Minibinder design against a Methanosphaera endonuclease

The target was an endonuclease from an unclassified Methanosphaera, or possibly one domain of it.

Target sequence: MEEKAMVDKGNYCIVIEVKEDCDIRIGARGIVHFTSGYYVYVGSALNSLSKRIERHLSDSKRKHWHADYLLLNKNTQIMEVIYTYCTKKIECSIACEILKSSDDYIELFGCSDCNCISHLYYFREYCDAIKSSIASYEKNSYKAYTYLSPHTYGRNSQTHQESME

Starting minibinder: MDEFEEQLERRSKDFLEEFSEEERKEVLKELKKFLEKVKDTKDKKEVEKSKEEFIEKMKKKLPERANELSFHIMLTSYFFVFRRLKQ

A model of the two together, with the target as the first chain:
């Protein structure tokens, strides 16, 4: 009995659209510029993966983490959540893989407790953000779970998900 | 059947991979009922109530899956309903 999929612990990527170029106050860090496009936020939750993701999706939370300031901004929209179950905190390994395919990153975003260069990576194209996030888990030998949005699913799935038809 | 039901089945595929056929049928049945109740609403409180009703039913029918299903209905609520209500 080696399966651990039922343990509510793991790592996640939140794929975020920034609709227009903007400047957002990110806590004590101050004003940060965001180019329009897609961002992948990498995190981990060894207490409760489901509650952590639920908090990120909520509009009714206090601004505590860097990600809170970004996700509560009206110019942003969560496009997808990609996650894996594991008892290890692998977010820096995941971030390193995502870095390799990213177009840019926001330096030291969400990195108060680690040596990663960032936990927030920029992509010009939505499909590349999704592919990079999935591949980062699979290259670390973890199953990537996704919940694609309807409009994003249609765009991204036509070439790859046609096998389901 | 409407397009929401077909999208729901596709988006639940990975989530339900480890469920038995009987479990998958029951979960999809209840997810479809949930979406039917909330697809036309603008009332966030109605969505939360319907989500809670789904969770309570799943705790009774599939107690070993209840935590996973609570997570899935939260994602479903967000992507099928709450995100559109922000527009």
């Amino acid at each position: 009995m080696e399966e651990k999929a039922m343990v509510d612990k793991g790592n996640y990527c939140i794929v975020i659209e920034v609709k227009e170029d903007c400047d957002i106050r990110i806590g004590a860090r101050g004003i940060v510029h965001f180019t329009s496009g897609y961002y992948v936020y990498v995190g981990s939750a060894l207490n409760s993966l489901s509650k952590r993701i639920e908090r990120h999706l909520s509009d009714s939370k206090r601004k505590h983490w860097h990600a809170d300031y970004l996700l509560l901004n009206k110019n942003t929209q969560i496009m997808e959540v990609i996650y894996t179950y594991c008892t290890k905190k692998i977010e820096c390994s995941i971030a390193c893989e995502i870095l390799k395919s990213s177009d840019d990153y926001i330096e030291l975003f969400g990195c108060s407790d680690c040596n990663c260069i960032s936990h927030l990576y920029y992509f010009r194209e939505y499909c590349d953000a999704i592919k990079s996030s999935i591949a980062s888990y699979e290259k670390n030998s973890y199953k990537a779970y996704t919940y694609l949005s309807p409009h994003t699913y249609g765009r991204n799935s036509q070439t790859h998900q046609e096998s389901m038809e | 059947m409407d397009e929401f039901e077909e999208q729901l089945e596709r988006r639940s595929k990975d989530f339900l991979e480890e469920f038995s056929e009987e479990e998958r049928k029951e979960v999809l049945k209840e997810l479809k009922k949930f979406l039917e109740k909330v697809k036309d609403t603008k009332d966030k409180k109605e969505v939360e109530k319907s989500k809670e009703e789904f969770i309570e039913k799943m705790k009774k029918k599939l107690p070993e899956r209840a935590n996973e299903l609570s997570f899935h209905i939260m994602l479903t609520s967000y992507f099928f309903v709450f995100r559109r209500l922000k527009q």

All structures and effects described here were computed, by comparing predicted interfaces, and none was measured.

The first candidate was Met74Ser/Tyr78Ser, in the binder's fourth helix. Met74 had rested against target Ile53, Glu54 and Leu57, and Tyr78 against target Leu57 and Ile78. It ranked far worse than the starting design, which remained the parent sequence. No reliable binding pose emerged, probably because small, polar serines could not cover this largely hydrophobic patch.

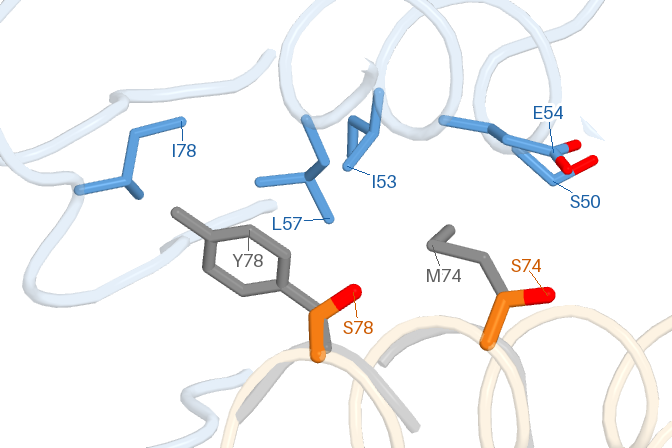
Met74Ser/Tyr78Ser laid onto the parent's pose near target Ile53, Glu54, Leu57 and Ile78, with old side chains in gray, new ones in orange and target residues in blue. Throughout, dashed lines are the polar contacts of just the one model drawn; the text goes by what most predictions agree on, which may be fewer bonds.

Leu8Tyr/Glu68Tyr replaced a first-helix leucine with no consistent target contact and a fourth-helix glutamate that grazed target Met6. Predicted binding was essentially unchanged, and the parent sequence was kept. Tyr68 settled against target Met6, Tyr8 brushed target Tyr147, and binder Phe79 and Phe80 reached target Leu148. These margins of the interface seemed to accept large rings without rewarding them.

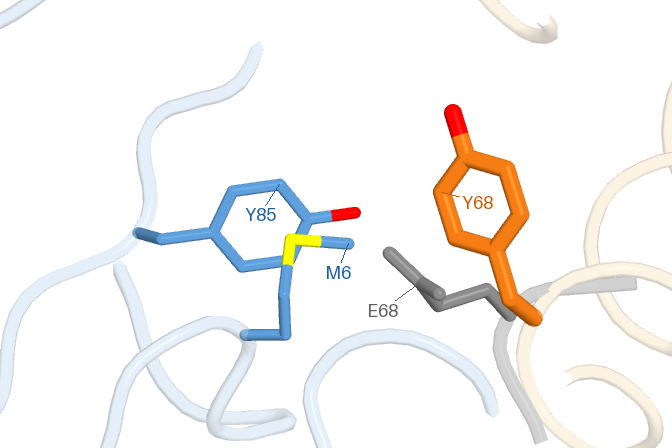
Glu68Tyr beside target Met6 and Tyr85.

In Arg65Glu/Phe71Ile, the arginine had made no lasting contact, while Phe71 had sat against target Ser50, Ile53 and Tyr83. This candidate was expected to be a much weaker binder and was dropped. It could not be placed on the target with confidence. Isoleucine branches close to the backbone and may have fitted the site poorly, although the charge reversal at 65 could also have been responsible.

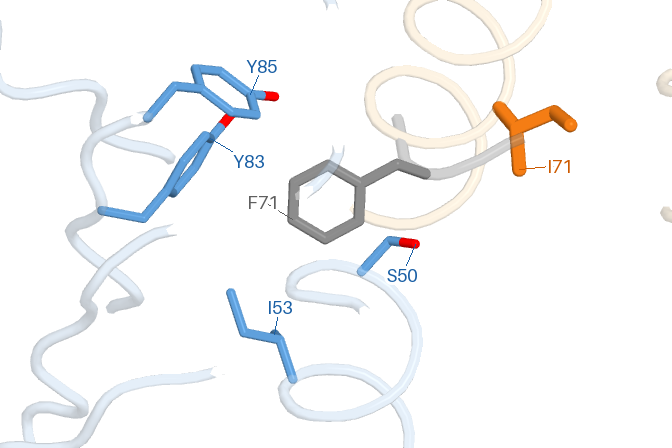
Phe71Ile laid onto the parent's pose among target Ser50, Ile53, Tyr83 and Tyr85.

Arg10Met/Arg11Trp/Lys44Ala removed positive charges from the first and third helices. Arg10 had leaned on target Tyr153, and Lys44 had only skimmed target Asp59. Arg11 had lain along target Tyr147, Leu148 and Ser149, hydrogen bonding to the backbone of the latter two. The predicted effect was negative, so the parent sequence stayed. Trp11 and Ala44 found no stable partner, and the binder shifted. Its Gln7, Met10 and Phe15 now met target Tyr147, while its Leu75, Thr76 and Phe80 lost their contacts with that ring. The loss of Arg11's hold on the target loop was a plausible cause.

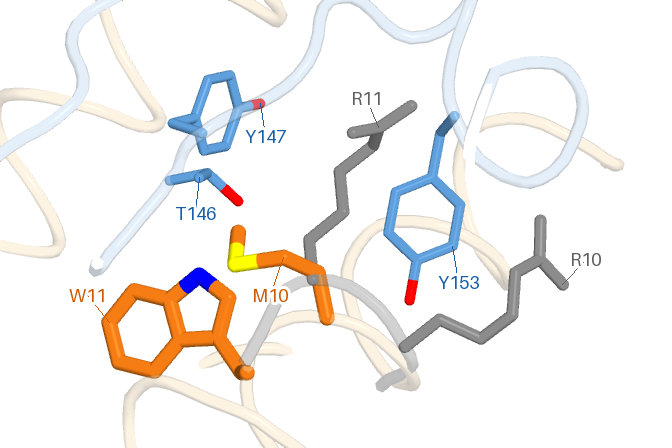
Arg10Met/Arg11Trp near target Thr146, Tyr147 and Tyr153, with the old binder laid onto the new pose.

Glu68Gln/Phe71Leu neutralized the glutamate at the edge of target Met6 and shrank the side chain facing target Ser50, Ile53 and Tyr83. It was predicted to bind more tightly and became the parent sequence. Leu71 kept the phenylalanine's partners and added target Leu49, while Gln68 lay against target Met6 and Tyr85. The pose moved, giving binder Glu18 a salt bridge to target Lys143 and a hydrogen bond to target Tyr145, though it also brought binder Glu48 near the like charge of target Glu54. Leucine, which branches farther out than isoleucine, may have let the helix seat better, but Gln68 could share the credit.

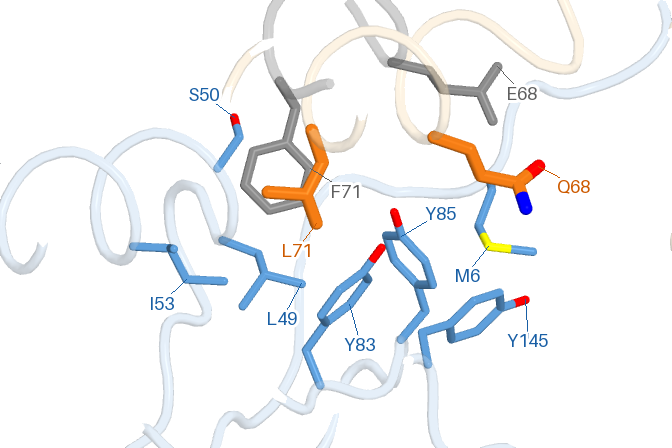
Glu68Gln/Phe71Leu with target Met6, Leu49, Ser50, Ile53, Tyr83 and Tyr85.

Glu18Tyr/Phe79Met followed. Glu18, in a binder loop, had made those new bonds to target Lys143 and Tyr145, and Phe79 had covered target Ile78, Met79, Glu80, Tyr147 and Leu148. The candidate ranked worse and was set aside. Tyr18 still touched target Tyr145 but made neither bond, and the binder's Met79 missed target Ile78 and Leu148. Binder Leu71, Met74 and Leu75 also lost some packing. Giving up a charge pair and a broad ring probably outweighed the backbone hydrogen bonds gained by binder Arg11 and Tyr78.

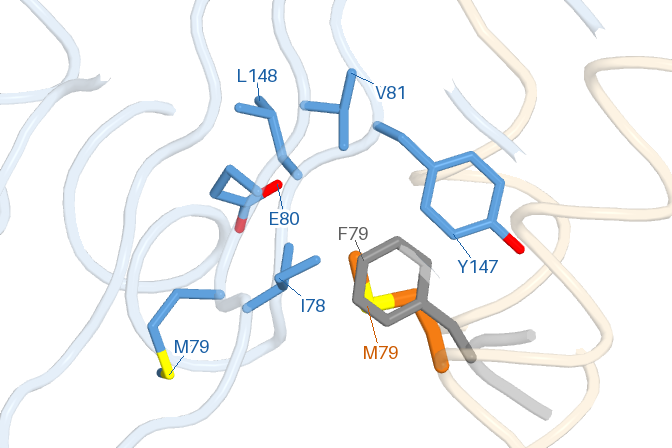
Phe79Met against target Ile78, Met79, Glu80, Val81, Tyr147 and Leu148.

Met74Lys/Phe80Met altered the fourth helix, where Met74 had contacted target Ser50, Ile53 and Glu54, and Phe80 had rested on target Tyr147. Predicted binding improved, and both replacements were carried forward. Lys74 formed a salt bridge with target Glu54 and a hydrogen bond to target Ser50, whereas Met80 hardly reached target Tyr147. Lysine was the likelier contributor: unlike serine it is long enough to pack, and unlike methionine it ends in a charge that complements the glutamate.

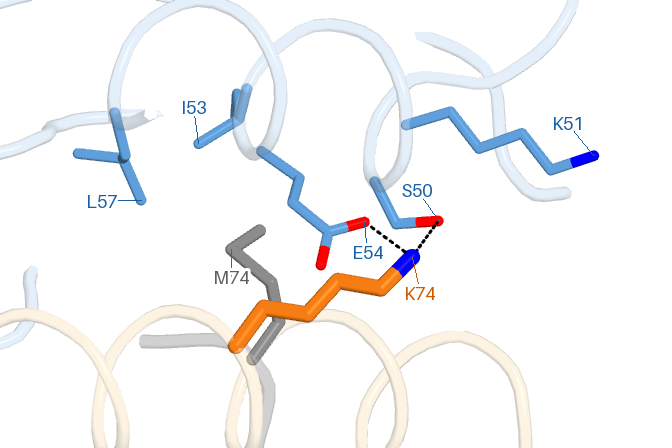
Met74Lys beside target Ser50, Lys51, Ile53, Glu54 and Leu57.

In Lys13Glu/Asp14Asn/Asn67Ile, Lys13 had lacked a regular partner and Asp14 had brushed target Thr146 and Pro150. Asn67 had hydrogen bonded to the backbone of target Met6 and touched target Asp8. The ranking stayed about level, and the parent sequence was retained. Glu13 stayed clear of the target, Asn14 bonded to the backbone of target Ala144 and Thr146, and Ile67 traded its hydrogen bond for packing along target Met6, Val7 and Asp8. Binder Lys74 lost target Ser50, so gains and losses may have cancelled.

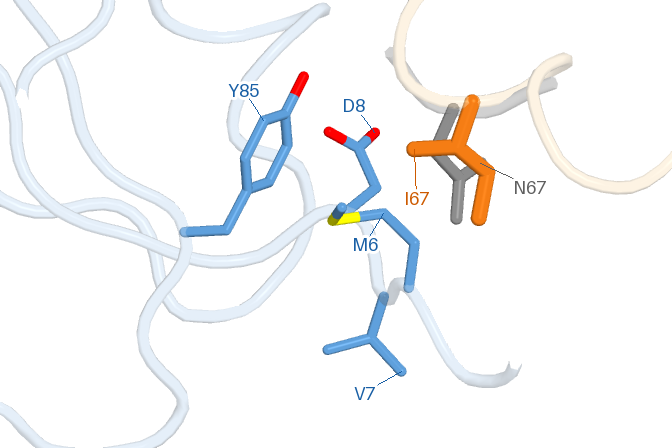
Asn67Ile near target Met6, Val7, Asp8 and Tyr85.

Arg65Phe/Ser70Ala/Leu75Arg combined replacements at the rim and the center. Arg65 and Ser70 had made only glancing contact with target Glu3 and Ser50, respectively, while Leu75 had nestled against target Val81, Tyr83 and Tyr147. The predicted effect was strongly negative, and the candidate was discarded. No dependable pose was found. Forcing a long, charged arginine into leucine's hydrophobic site was the most obvious suspect, though it was not tested alone.

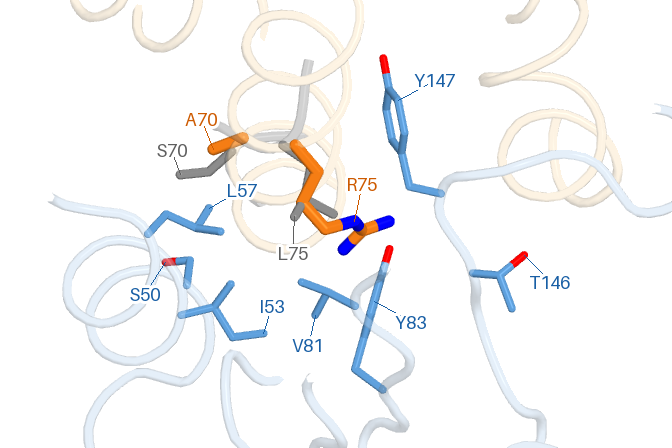
Ser70Ala/Leu75Arg laid onto the parent's pose near target Ser50, Val81, Tyr83 and Tyr147.

Leu71His/Met80Ala replaced the leucine set among target Leu49, Ser50, Ile53 and Tyr83, along with the methionine on the fringe of target Tyr147. It was predicted to bind far more weakly, leaving the parent sequence in place. The modelled arrangement was too uncertain to assign contacts. Since Met80 had touched so little, the likelier problem was histidine's polar ring in a site that had accepted phenylalanine and leucine.

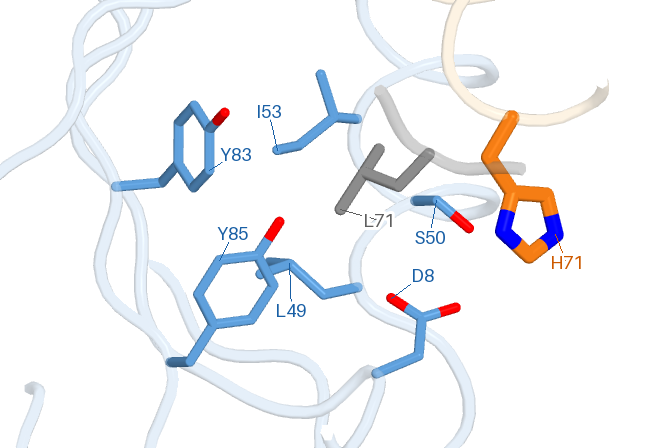
Leu71His among target Leu49, Ser50, Ile53, Tyr83 and Tyr85.

Next came Arg10Met/Ser70Asp/His72Tyr. Arg10 had by then only grazed target Ser149, Ser70 had just reached target Ser50, and His72 had lain against target Tyr147. This candidate was expected to be a stronger binder and took over as the parent sequence. Asp70 hydrogen bonded to target Ser50, and Tyr72 kept the contact with target Tyr147. Met10 had no steady partner, and binder Lys74 lost its packing against target Ser50. A carboxylate accepting the serine's hydrogen bond and a larger ring beside the tyrosine could both have helped.

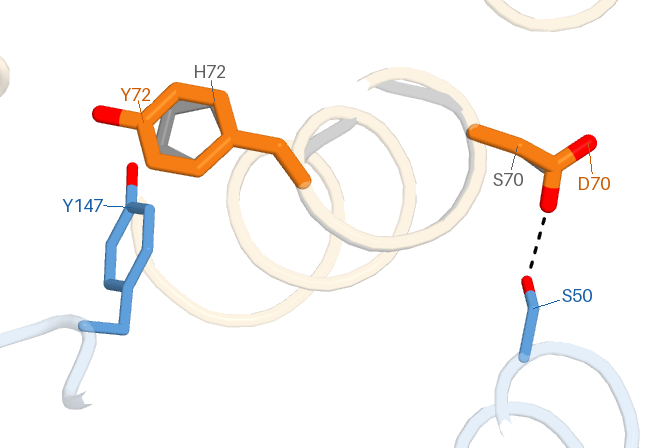
Ser70Asp/His72Tyr with target Ser50 and Tyr147.

Met10Arg/Asp14Asn restored the arginine at a position then free of stable contacts and neutralized an aspartate that had skimmed target Pro150 and His151. Predicted binding was about the same, so neither replacement was adopted. Arg10 lightly touched target Pro150, and Asn14 did likewise with target Lys143 and Thr146. This suggested that position 10 mattered little, and that the preceding gain had come from Asp70, Tyr72 or both.

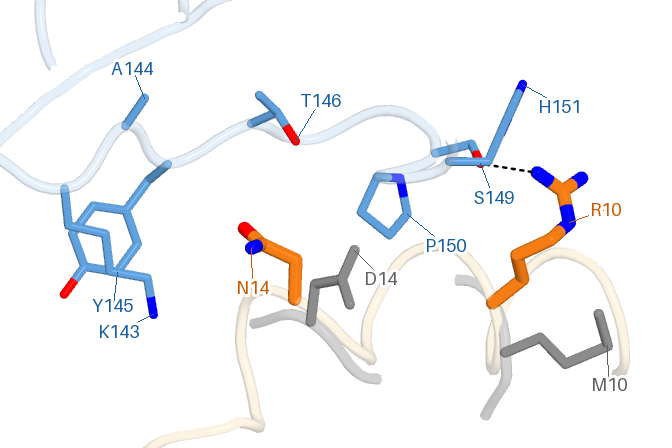
Met10Arg/Asp14Asn along the target stretch that includes Lys143, Thr146, Pro150 and His151.

Asp14Asn/Glu18Asp paired the same replacement, beside target Pro150 and His151, with a shortening of the glutamate bonded to target Lys143 and Tyr145. It ranked worse and was not kept. Asp18 preserved both the salt bridge and the hydrogen bond, Asn14 grazed target Thr146, and binder Arg83 gained contact with target Gln77. The contacts did not explain the decline.

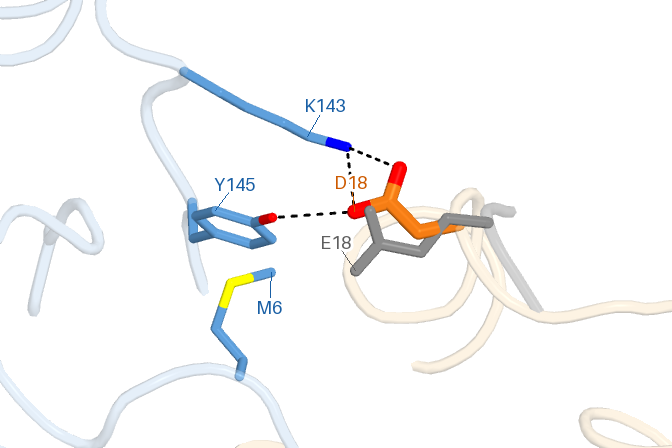
Glu18Asp near target Met6, Lys143 and Tyr145.

Glu64Lys/Asn67Arg added positive charge to the fourth helix. Glu64 had loosely bordered target Glu3, Lys4, Ala5 and Met6, and Asn67 had bonded to the backbone of target Met6 and touched target Asp8. Predicted binding was reduced, and the parent sequence stood. Lys64 had no consistent contact, and Arg67 lay against target Asp8 without a salt bridge or the backbone bond. Binder Gln68 lost target Tyr85, and binder Leu71 lost target Leu49. Isoleucine had been tolerated at 67, so this wider loosening may have mattered more than the missing bond.

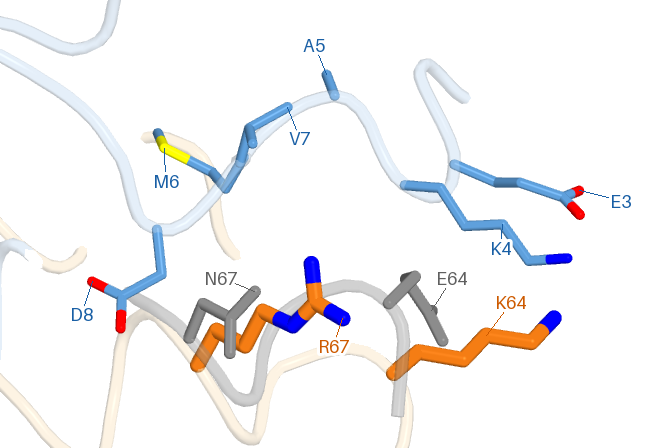
Glu64Lys/Asn67Arg beside the target segment from Glu3 to Asp8.

Leu75Ile/Tyr78Phe made conservative replacements where Leu75 had met target Val81, Tyr83 and Tyr147, and Tyr78 had met target Leu57 and Ile78. The candidate ranked far worse and was rejected. The binder moved, putting Ile75 against target Ser50, Ile53 and Tyr83, and Phe78 against target Glu54 and Leu57. These positions thus lost target Ile78, Val81 and Tyr147. Hydrophobicity alone was apparently not enough, and either the altered branching or the missing hydroxyl could have upset the fit.

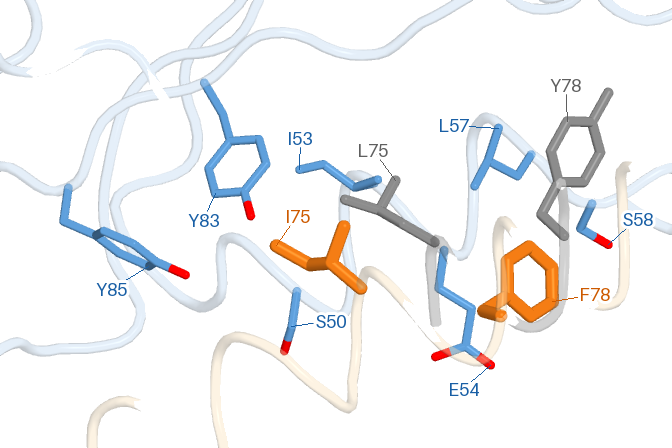
Leu75Ile/Tyr78Phe with target Ser50, Ile53, Glu54, Leu57 and Tyr83.

Glu18Asp/Asp70Glu shortened the acid bonded to target Lys143 and Tyr145 and lengthened the one bonded to target Ser50. The predicted effect was roughly neutral, and the parent sequence was unchanged. Asp18 kept the salt bridge but lost the hydrogen bond, Glu70 only brushed target Ser50, and binder Lys74 regained its packing there. Neither hydrogen bond appeared essential, and aspartate at 18 was not always costly.

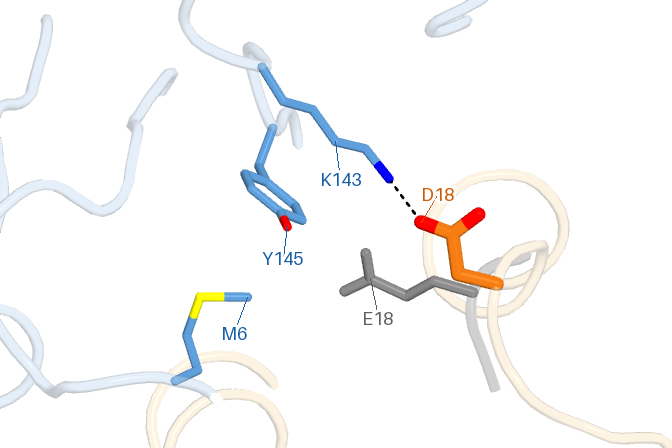
Glu18Asp alongside target Met6, Lys143 and Tyr145.

The best design was the starting sequence with Arg10Met/Glu68Gln/Ser70Asp/Phe71Leu/His72Tyr/Met74Lys/Phe80Met. It ranked far better than the start, and its interface was predicted with confidence.

Final minibinder: MDEFEEQLEMRSKDFLEEFSEEERKEVLKELKKFLEKVKDTKDKKEVEKSKEEFIEKMKKKLPERANQLDLYIKLTSYFMVFRRLKQ

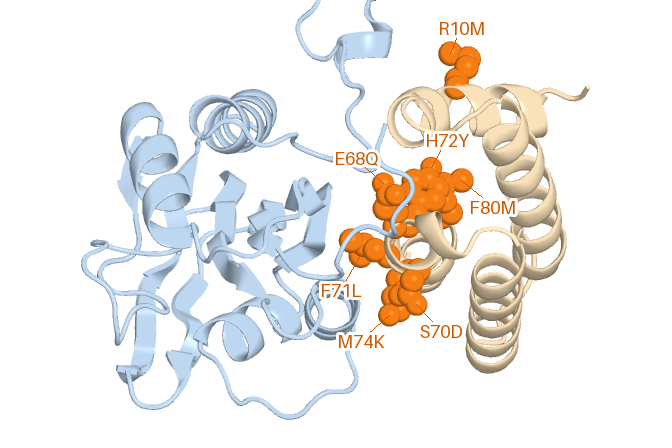
The whole final complex, with the target in pale blue, the binder in pale orange and side chains that differ from the start as orange spheres.

The predictions favored a binder whose fourth helix carried a closely fitted hydrophobic core. Leu71 suited target Leu49, Ile53 and Tyr83, and Leu75 suited target Val81, Tyr83 and Tyr147. Tyr78 covered target Leu57 and Ile78, while Phe79 spread across the target strand from Ile78 to Val81. Target Tyr147 was further enclosed by binder Arg11, Tyr72 and a hydrogen-bonding Thr76.

Around that core, they favored complementary polar side chains: a lysine at 74 for target Glu54, an acid at 18 for target Lys143, an acid at 70 beside target Ser50, and uncharged residues at 67 and 68 near target Met6. Binder positions 8, 10 and 13 appeared permissive. The changes to avoid, each judged only in combination with others, were isoleucine or polar side chains at 71 and 75, serines at 74 and 78, loss of Tyr78's hydroxyl or Phe79's ring, aromatic replacements of Arg11 or Glu18, and positive charge at 64 and 67.